Side-chain replacements in a minibinder against a MyD88-like protein

The target is myeloid differentiation primary response protein MyD88-like isoform X1, from Ruditapes philippinarum.

Target sequence: MKAIGSHTCGLITMACSKMSTDDIEMLFERTPVDALNVASRRILSDKLKNNGKLVELGDGSRRQVCDDYTGIAELENFHPEEIKDLSDSPDPVESLVSELAGKECTVGHLRRDLINMGRRSVVRMSHANWVNDCVVYEDKFENTRSSVNIYSRHIPDIDTDDDIDFDEGNYVLT

Starting binder sequence: SEAKRKIKEFKNLIEKSRRIIDKMGGRGEELSNELGFFEWFYENELGEDEELDEEELELMDDYIMSAKQFLEEVKEVANQ

Predicted complex (target, then binder):
Amino acid sequence: MKAIGSHTCGLITMACSKMSTDDIEMLFERTPVDALNVASRRILSDKLKNNGKLVELGDGSRRQVCDDYTGIAELENFHPEEIKDLSDSPDPVESLVSELAGKECTVGHLRRDLINMGRRSVVRMSHANWVNDCVVYEDKFENTRSSVNIYSRHIPDIDTDDDIDFDEGNYVLT
Amino acid sequence: SEAKRKIKEFKNLIEKSRRIIDKMGGRGEELSNELGFFEWFYENELGEDEELDEEELELMDDYIMSAKQFLEEVKEVANQ
Repeated sequence: MKAIGSHTCGLITMACSKMSTDDIEMLFERTPVDALNVASRRILSDKLKNNGKLVELGDGSRRQVCDDYTGIAELENFHPEEIKDLSDSPDPVESLVSELAGKECTVGHLRRDLINMGRRSVVRMSHANWVNDCVVYEDKFENTRSSVNIYSRHIPDIDTDDDIDFDEGNYVLT
Repeated sequence: SEAKRKIKEFKNLIEKSRRIIDKMGGRGEELSNELGFFEWFYENELGEDEELDEEELELMDDYIMSAKQFLEEVKEVANQ
């Protein structure tokens, strides 16, 4: 008998055991929102489609947006006409994600937008699905020739003081 | 609070798994990567005093159950 947790099965069946997840932030930053599959998009739609409340952004700008899909559109510099087009569509959040994909927005950009609007609960609810979607997406691009994933290398004992130099160490060749 | 208790239980499971994996040396590399998923979520998406709504409390139950299952897998591999 399956447990209640198809979500639990999703967490357990993540095929990322061969891939280091030491820097999930980097994974989110490089993976376009195109990677988000049906379950991830449904969570976003369910959480963001209803009229939100006006909130002050957490980025220090004192700017205000509604904490729904229109807030994300404003953060991503949609024109007012584009926002109206989203609101007229049958599924405004799905339309938003499609437009963001066309703008090459990443999962990391979307995560920051949600956090800035005070919607970290949406990020928590999405997290497992987002990591899995990103890993699957990246695997398809590295199918047969993946060099050793740099995130799976043993990183030397890292002393944060060593980063003070801010030389371009670890440039594209590493 | 209920949120604080669940977050602490999750943290304790992660730490138990890490202690066992660290003793395995190179045999534990893949398990260490898998544990990193739980560790990153704890460190970056949960606050120590974070208030969680009802849906998030249920999410934490799922994470706790998954961490318990993972700890059992770690123990099993360690005994090979």

All structures and binding effects here are computed rather than measured, so experiments might show something different.

The first round tests E34S/W40Y/M65K, and the variant is predicted to bind more strongly than the starting design. On binder helix 2, Tyr40 keeps the tryptophan's contacts with target Ile24, Glu25, Phe28 and His127 and adds Thr21. Binder Glu34 lay against target Ser17, whereas the serine only grazes Cys16, Lys18 and Met19. Position 65, on helix 3, has no steady contact before or after. Elsewhere, binder Asn33 picks up target Lys18, and binder Glu56 picks up Met125. No replacement can be credited alone, and all three go forward in the parent, the best design so far.

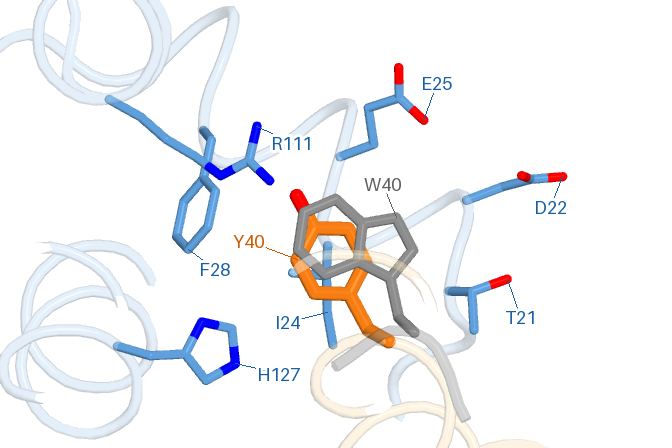
W40Y beside target Thr21, Ile24, Glu25, Phe28 and His127, with the old side chain gray, the new one orange and target residues blue. In every panel, a dashed line is a polar contact in that particular model; the text goes by what most predictions agree on, which may be fewer bonds.

With E56Y, predicted binding gets far worse. In the parent, Glu56 on helix 3 rests against target Ser121 and Met125 and forms a salt bridge with Arg124. The variant cannot be placed reliably on the target, so there are no new contacts to read. Losing the charge and having to fit a bulky ring are both plausible causes. Glu56 stays.

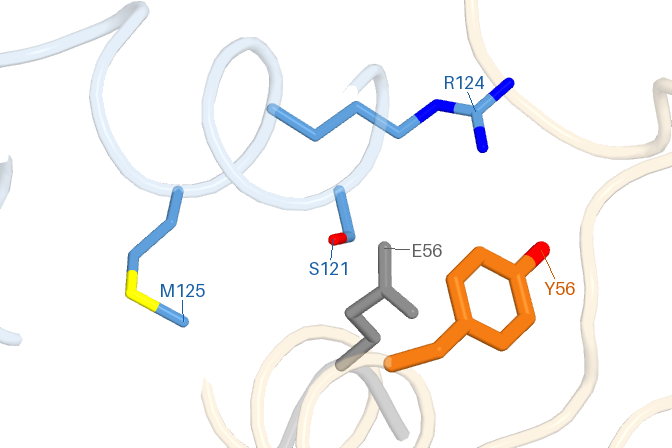
E56Y with target Ser121, Arg124 and Met125.

For E45V, the predicted direction of binding is upward. Glu45, at the end of binder helix 2, makes salt bridges with target Arg111 and Arg120 and a backbone hydrogen bond to Arg124. Valine gives up the bridges, packs against target Val123, Arg124 and His127, and bonds to Arg120 through its backbone. The backbone of binder Leu46 now bonds to Arg124, and binder Tyr40 gains a hydrogen bond to target Glu25, although binder Phe41 loses touch with Arg124. Compact nonpolar packing seems to be worth more here than the ion pairs, which must compete with water. This variant becomes the parent.

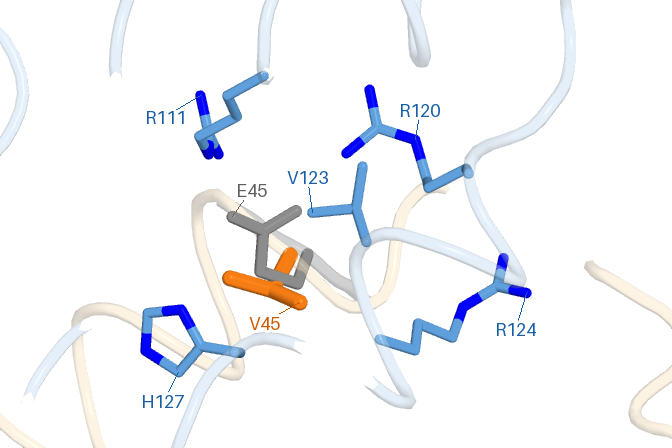
E45V among target Arg111, Arg120, Val123, Arg124 and His127.

E56D on the binder leaves computed binding about flat against the parent. The shorter aspartate no longer reaches target Ser121 or Met125, but it lies against Arg124 and keeps that salt bridge. Binder Glu51 also pairs with Arg124, and binder Ser34 and Gly36 gain hydrogen bonds to target Ser17 and Thr21, respectively. Set beside the tyrosine result, this suggests that the acid matters more than its exact reach. The parent is unchanged.

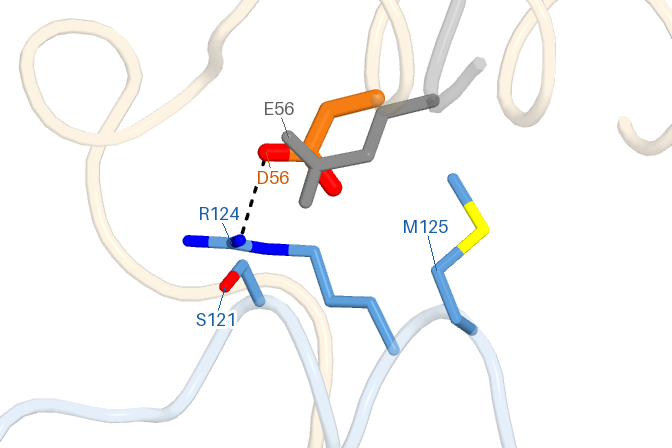
E56D with target Ser121, Arg124 and Met125.

Once F41E is made, binding is expected to fall sharply relative to the parent. Phe41 on binder helix 2 lies against target His127, and with glutamate there, no trustworthy pose emerges. A carboxylate is costly to remove from water and offers no broad face for packing, which probably makes it a poor substitute for the ring. Phe41 is retained.

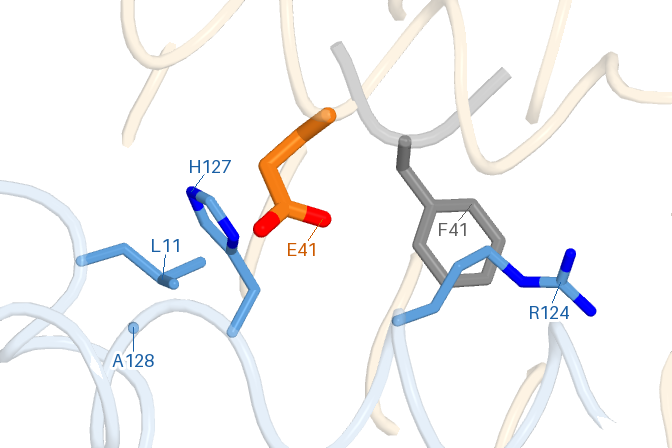
F41E near target Leu11, Arg124, His127 and Ala128.

The next round assesses E55K, and the variant is modelled to bind about as strongly as the parent. Glu55 on binder helix 3 pairs with target Lys47 and touches Met125. Lysine keeps only the Met125 contact, and binder Phe37 also loses target Ile24. Since even a charge reversal is tolerated, this salt bridge apparently contributes little. The replacement is not carried forward.

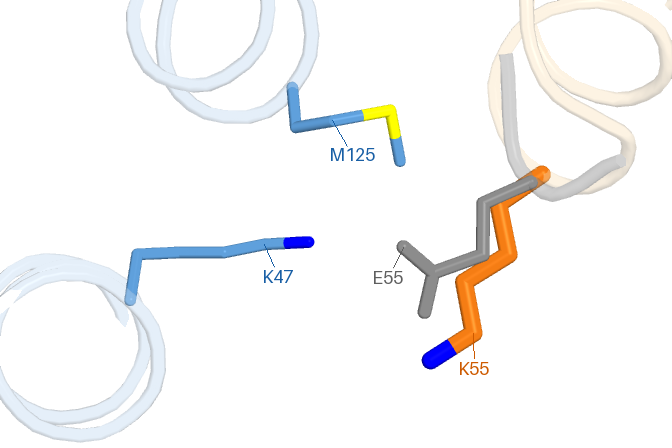
E55K with target Lys47 and Met125.

When it comes to D62I, predicted binding stays about where it was. Asp62 on binder helix 3 touches and hydrogen-bonds to target His7, whereas isoleucine lies across Ile4, Gly5, Thr8 and Cys9. Binder Ser34 gains packing and a hydrogen bond at target Cys16, and binder Asn33 trades target Lys18 for Ser20. The new contacts may simply offset the lost ones, and the parent keeps its aspartate.

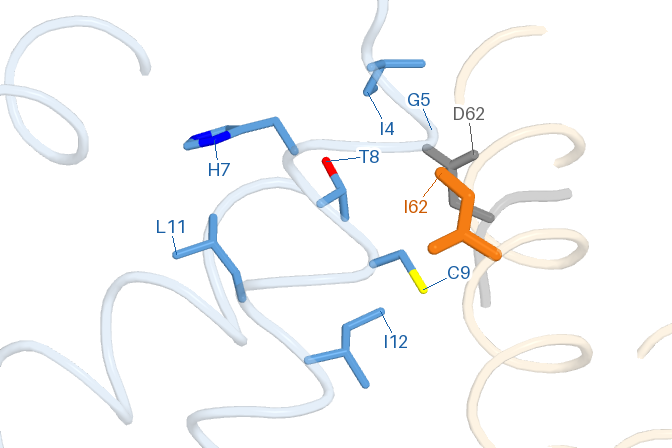
D62I beside target Ile4, Gly5, His7, Thr8 and Cys9.

For Y40R, the binding prediction points downward. The parent's Tyr40 is surrounded by target Thr21, Ile24, Glu25, Phe28, Arg111 and His127, and hydrogen-bonds to Glu25. Arginine retains only Ile24 and forms no salt bridge with Glu25. The binder shifts, its Asn33 leaving target Lys18 to bond with the backbone of Ser17 and Met19. Tryptophan and tyrosine both fill this site, so it appears to prefer an aromatic ring to a flexible cation. Tyr40 remains.

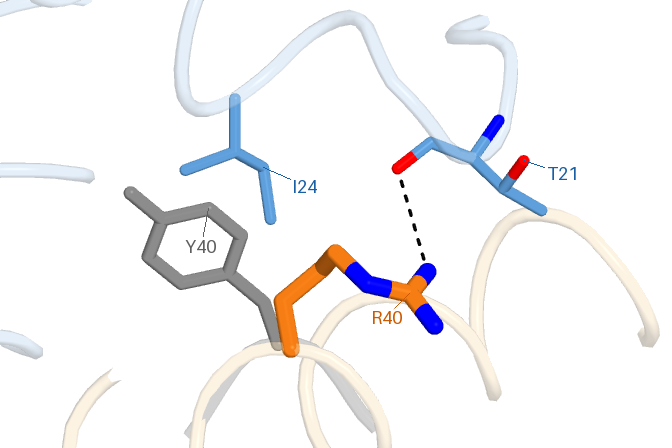
Y40R with target Thr21 and Ile24, the old binder laid onto the new pose.

F37L on the binder brings computed binding down from the parent's level. Phe37 on helix 2 reaches into a hydrophobic patch of target Leu11, Met14, Ala15, Ile24 and Val131, while leucine touches just Ile12 and Ile24. Being nonpolar is seemingly not enough, and the patch probably needs the size and flat shape of the ring. The phenylalanine is kept.

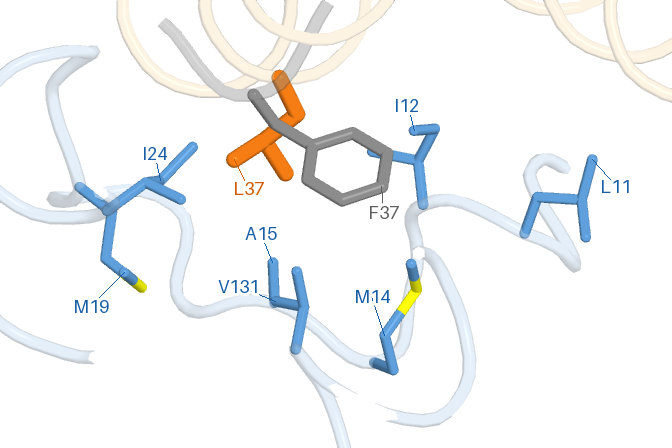
F37L among target Leu11, Ile12, Met14, Ala15, Ile24 and Val131.

With L52M in place, binding is expected to stay roughly level with the parent. Binder Leu52, in the loop between helices 2 and 3, leans on target Arg124, and methionine does the same. Either nonpolar side chain seems able to cover the arginine, and the parent stands.

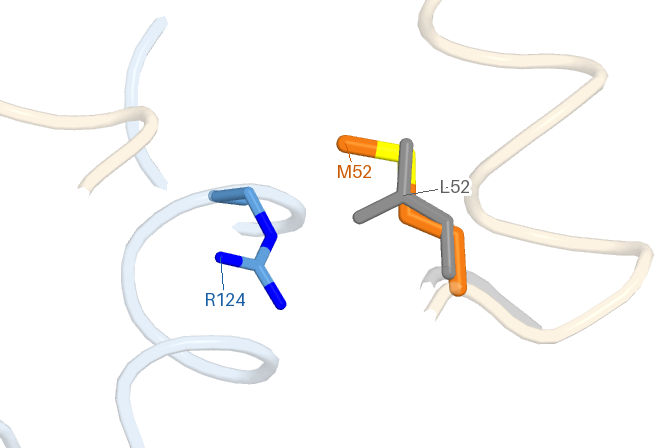
L52M beside target Arg124.

The following round combines L52A/E56A/K65F, and the variant is predicted to bind far less strongly than the parent. Beforehand, binder Leu52 and Glu56 both hold target Arg124, and binder Lys65 by now touches target Thr8. Afterwards there is no dependable pose. The alanines remove both nonpolar cover and a charge partner from Arg124, a likely explanation, but their effects cannot be separated from each other or from the new phenylalanine's. None is kept.

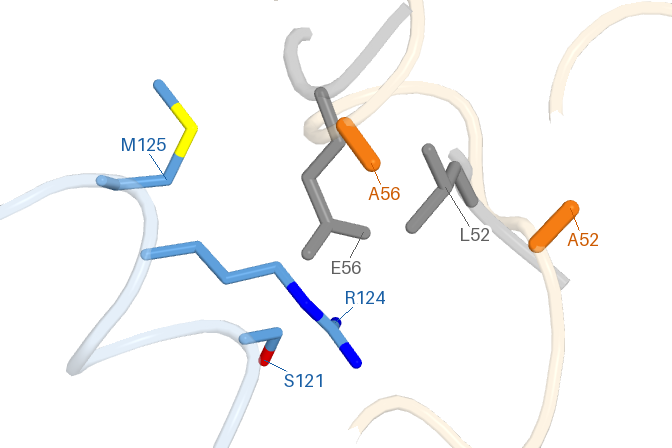
E56A and L52A with target Ser121, Arg124 and Met125, the variant laid onto the parent's pose.

With S66V, predicted binding gets better. Ser66 on binder helix 3 hydrogen-bonds to the backbone of target Thr8 and touches Leu11 and Ile12. Valine forgoes that bond and nestles against Cys9, Ile12 and Thr13, a largely nonpolar helix face that plausibly suits methyl groups better than a hydroxyl. Binder Ser34 also engages target Cys16, binder Asn33 moves from Lys18 to Ser20, and binder Tyr40 loses Thr21. The same changes at 33 and 34 came with D62I without benefit, which points toward the valine's own packing. This is the new parent.

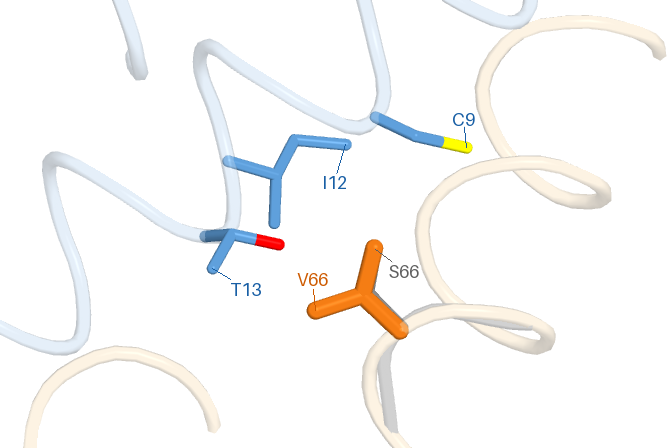
S66V with target Cys9, Ile12 and Thr13, the old binder laid onto the new pose.

For N44W/V45P/E73R, the computed direction of binding is steeply downward. In the parent, the backbone of Asn44 bonds to target Arg111 and Arg120, and that of Val45 to Arg120. Those bonds disappear as the binder shifts, leaving its Trp44 against target Arg124 and its Pro45 scarcely reaching that residue. Position 73 has no lasting contact either way. Farther off, binder Ser34, Phe37 and Phe38 lose packing with target Cys16, Val131 and Ile12, respectively. Proline may distort the end of helix 2, or tryptophan may crowd it, but this round cannot tell. The set is dropped.

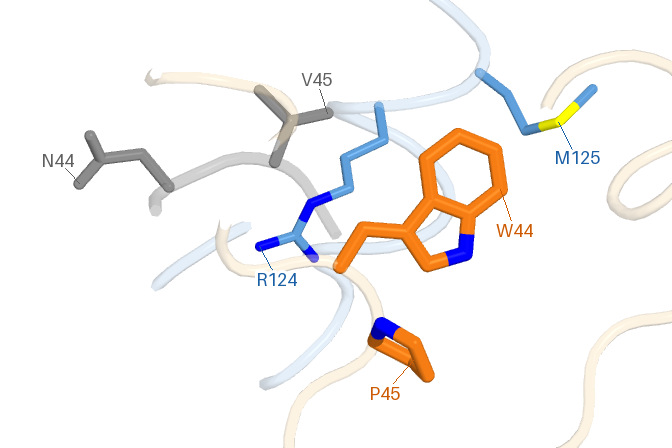
V45P and N44W with target Arg124 and Met125, the old binder laid onto the new pose.

F41Y/N44L/E56Q on the binder puts predicted binding far below the parent's. All three sites are at the interface, with Phe41 on target His127, the Asn44 backbone on Arg111 and Arg120, and Glu56 on Arg124. The variant has no reliable placement. Glutamine cannot form the salt bridge, which fits the other results at 56, though the added hydroxyl at 41 or the leucine at 44 could also be responsible. The parent is retained.

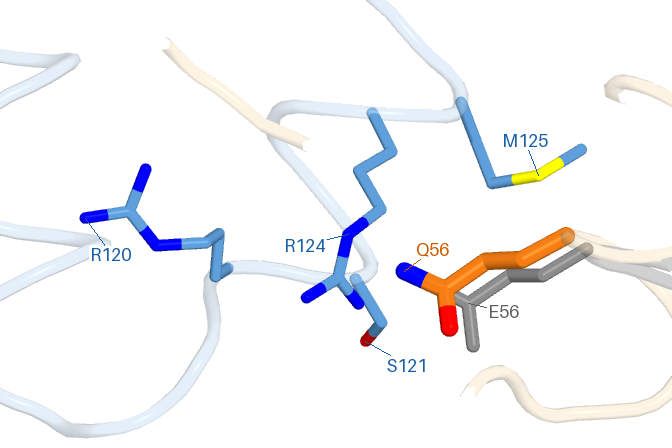
E56Q with target Arg120, Ser121, Arg124 and Met125, the variant laid onto the parent's pose.

S34M is assessed next, and the variant is modelled to bind about as well as the parent. Binder Ser34 touches target Cys16 and hydrogen-bonds to its backbone. Methionine loses the bond but spans Cys16 and Ser17, while binder Phe70 comes away from Cys16. It looks like an even exchange, and serine stays.

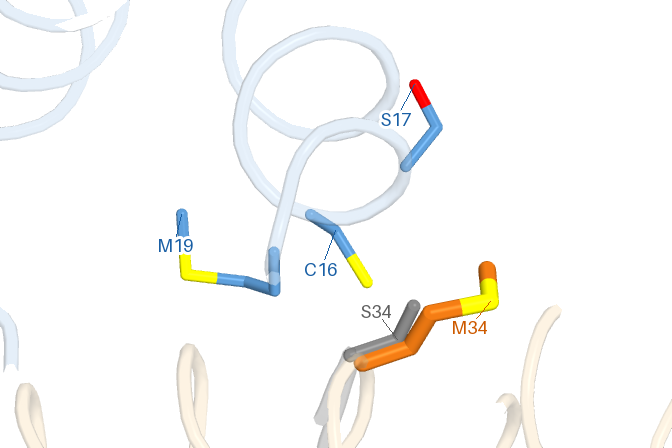
S34M near target Cys16, Ser17 and Met19.

As for E30S/F38H/E76K, predicted binding hardly moves. Binder positions 30 and 76 make no steady contact in either form. Phe38 on helix 2 packs against target Ile12 and Cys16, which histidine only brushes. Binder Phe37 gains target Ala128, and binder Val66 loses Thr13. Unless the other replacements compensate, the ring at 38 seems less important than its neighbour at 37. None is adopted.

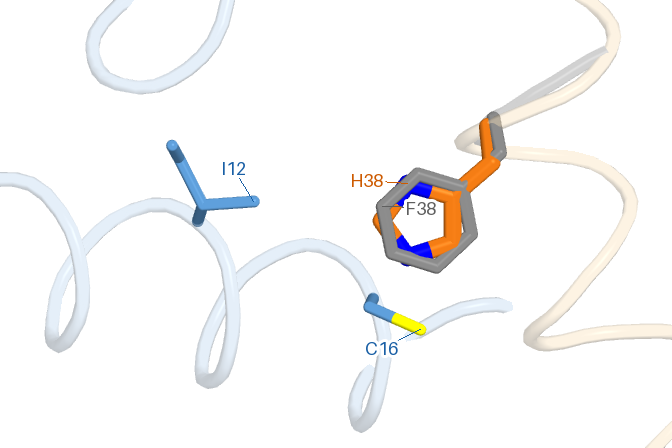
F38H with target Ile12 and Cys16.

For E73V, the binding prediction shows no clear movement. Neither glutamate nor valine at this site on binder helix 3 holds a steady contact with the target, which is consistent with the lack of effect. Glu73 is left in place.

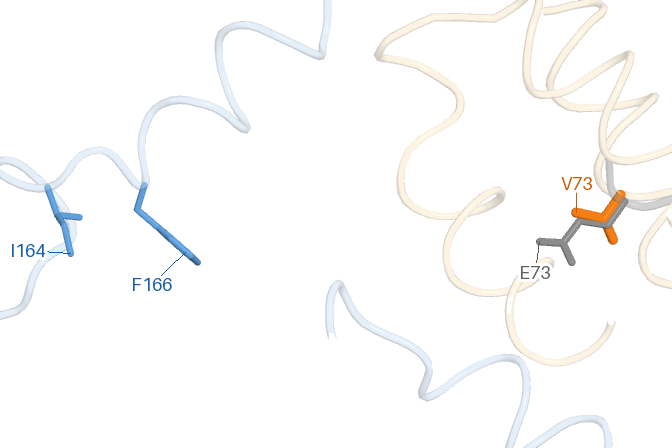
E73V with target Ile164 and Phe166.

L52M/D62V/K75E on the binder lowers computed binding relative to the parent. Met52 still leans on target Arg124, and position 75 has no steady contact before or after. Binder Asp62, which in this parent touches target Gly5, Thr8 and Cys9, gives way to a valine on Thr8, Cys9 and Ile12. Binder Ser34 and Phe70 both lose their packing on target Cys16, which may contribute. Still, L52M and D62I were each neutral in an earlier parent, and the contacts do not single out a cause. The variant is set aside.

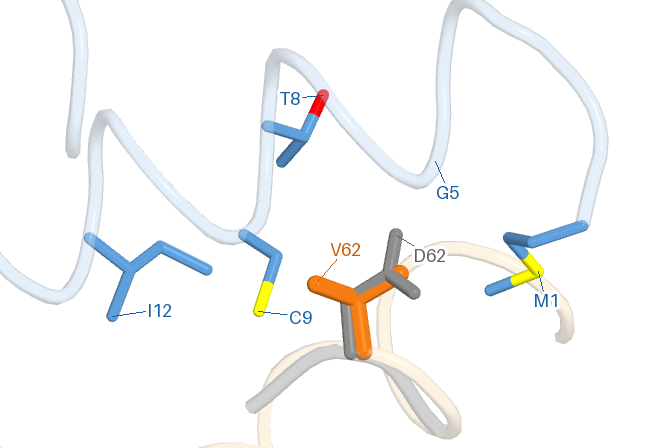
D62V beside target Gly5, Thr8, Cys9 and Ile12.

The best design overall is the one from the S66V round, carrying E34S/W40Y/E45V/M65K/S66V. It is predicted to bind far better than the starting design, with a confidently modelled interface.

Final binder sequence: SEAKRKIKEFKNLIEKSRRIIDKMGGRGEELSNSLGFFEYFYENVLGEDEELDEEELELMDDYIKVAKQFLEEVKEVANQ

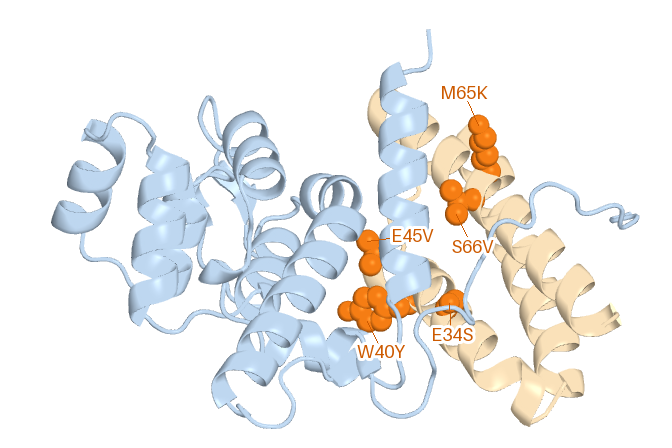
The whole final complex, with the target pale blue, the binder pale orange and the side chains that differ from the start as orange spheres.

The predictions favor a binder with an aromatic face on helix 2. That means Phe37 in the hydrophobic patch around target Ile12, Ala15, Ile24 and Val131, Tyr40 against Ile24, Glu25 and His127, and Phe41 on His127. They also favor compact nonpolar side chains at binder positions 45 and 66, where valine meets target Val123, Arg124 and His127 in one case and Cys9, Ile12 and Thr13 in the other. Target Arg124 appears best served by an acid at binder position 56, either glutamate or aspartate, with nonpolar cover from Leu59 and from leucine or methionine at 52. The binder backbone from 44 to 46 should remain able to hydrogen-bond to target Arg111, Arg120 and Arg124.

The predictions argue against leucine at binder position 37, arginine at 40, glutamate at 41 and tyrosine at 56. On the less direct evidence of combined replacements, they also discourage neutralizing 56, trimming 52 to alanine, or putting bulk at 44 and proline at 45. Positions 34, 55, 62 and 73 each tolerate the single replacement tried there, but with no predicted gain in binding.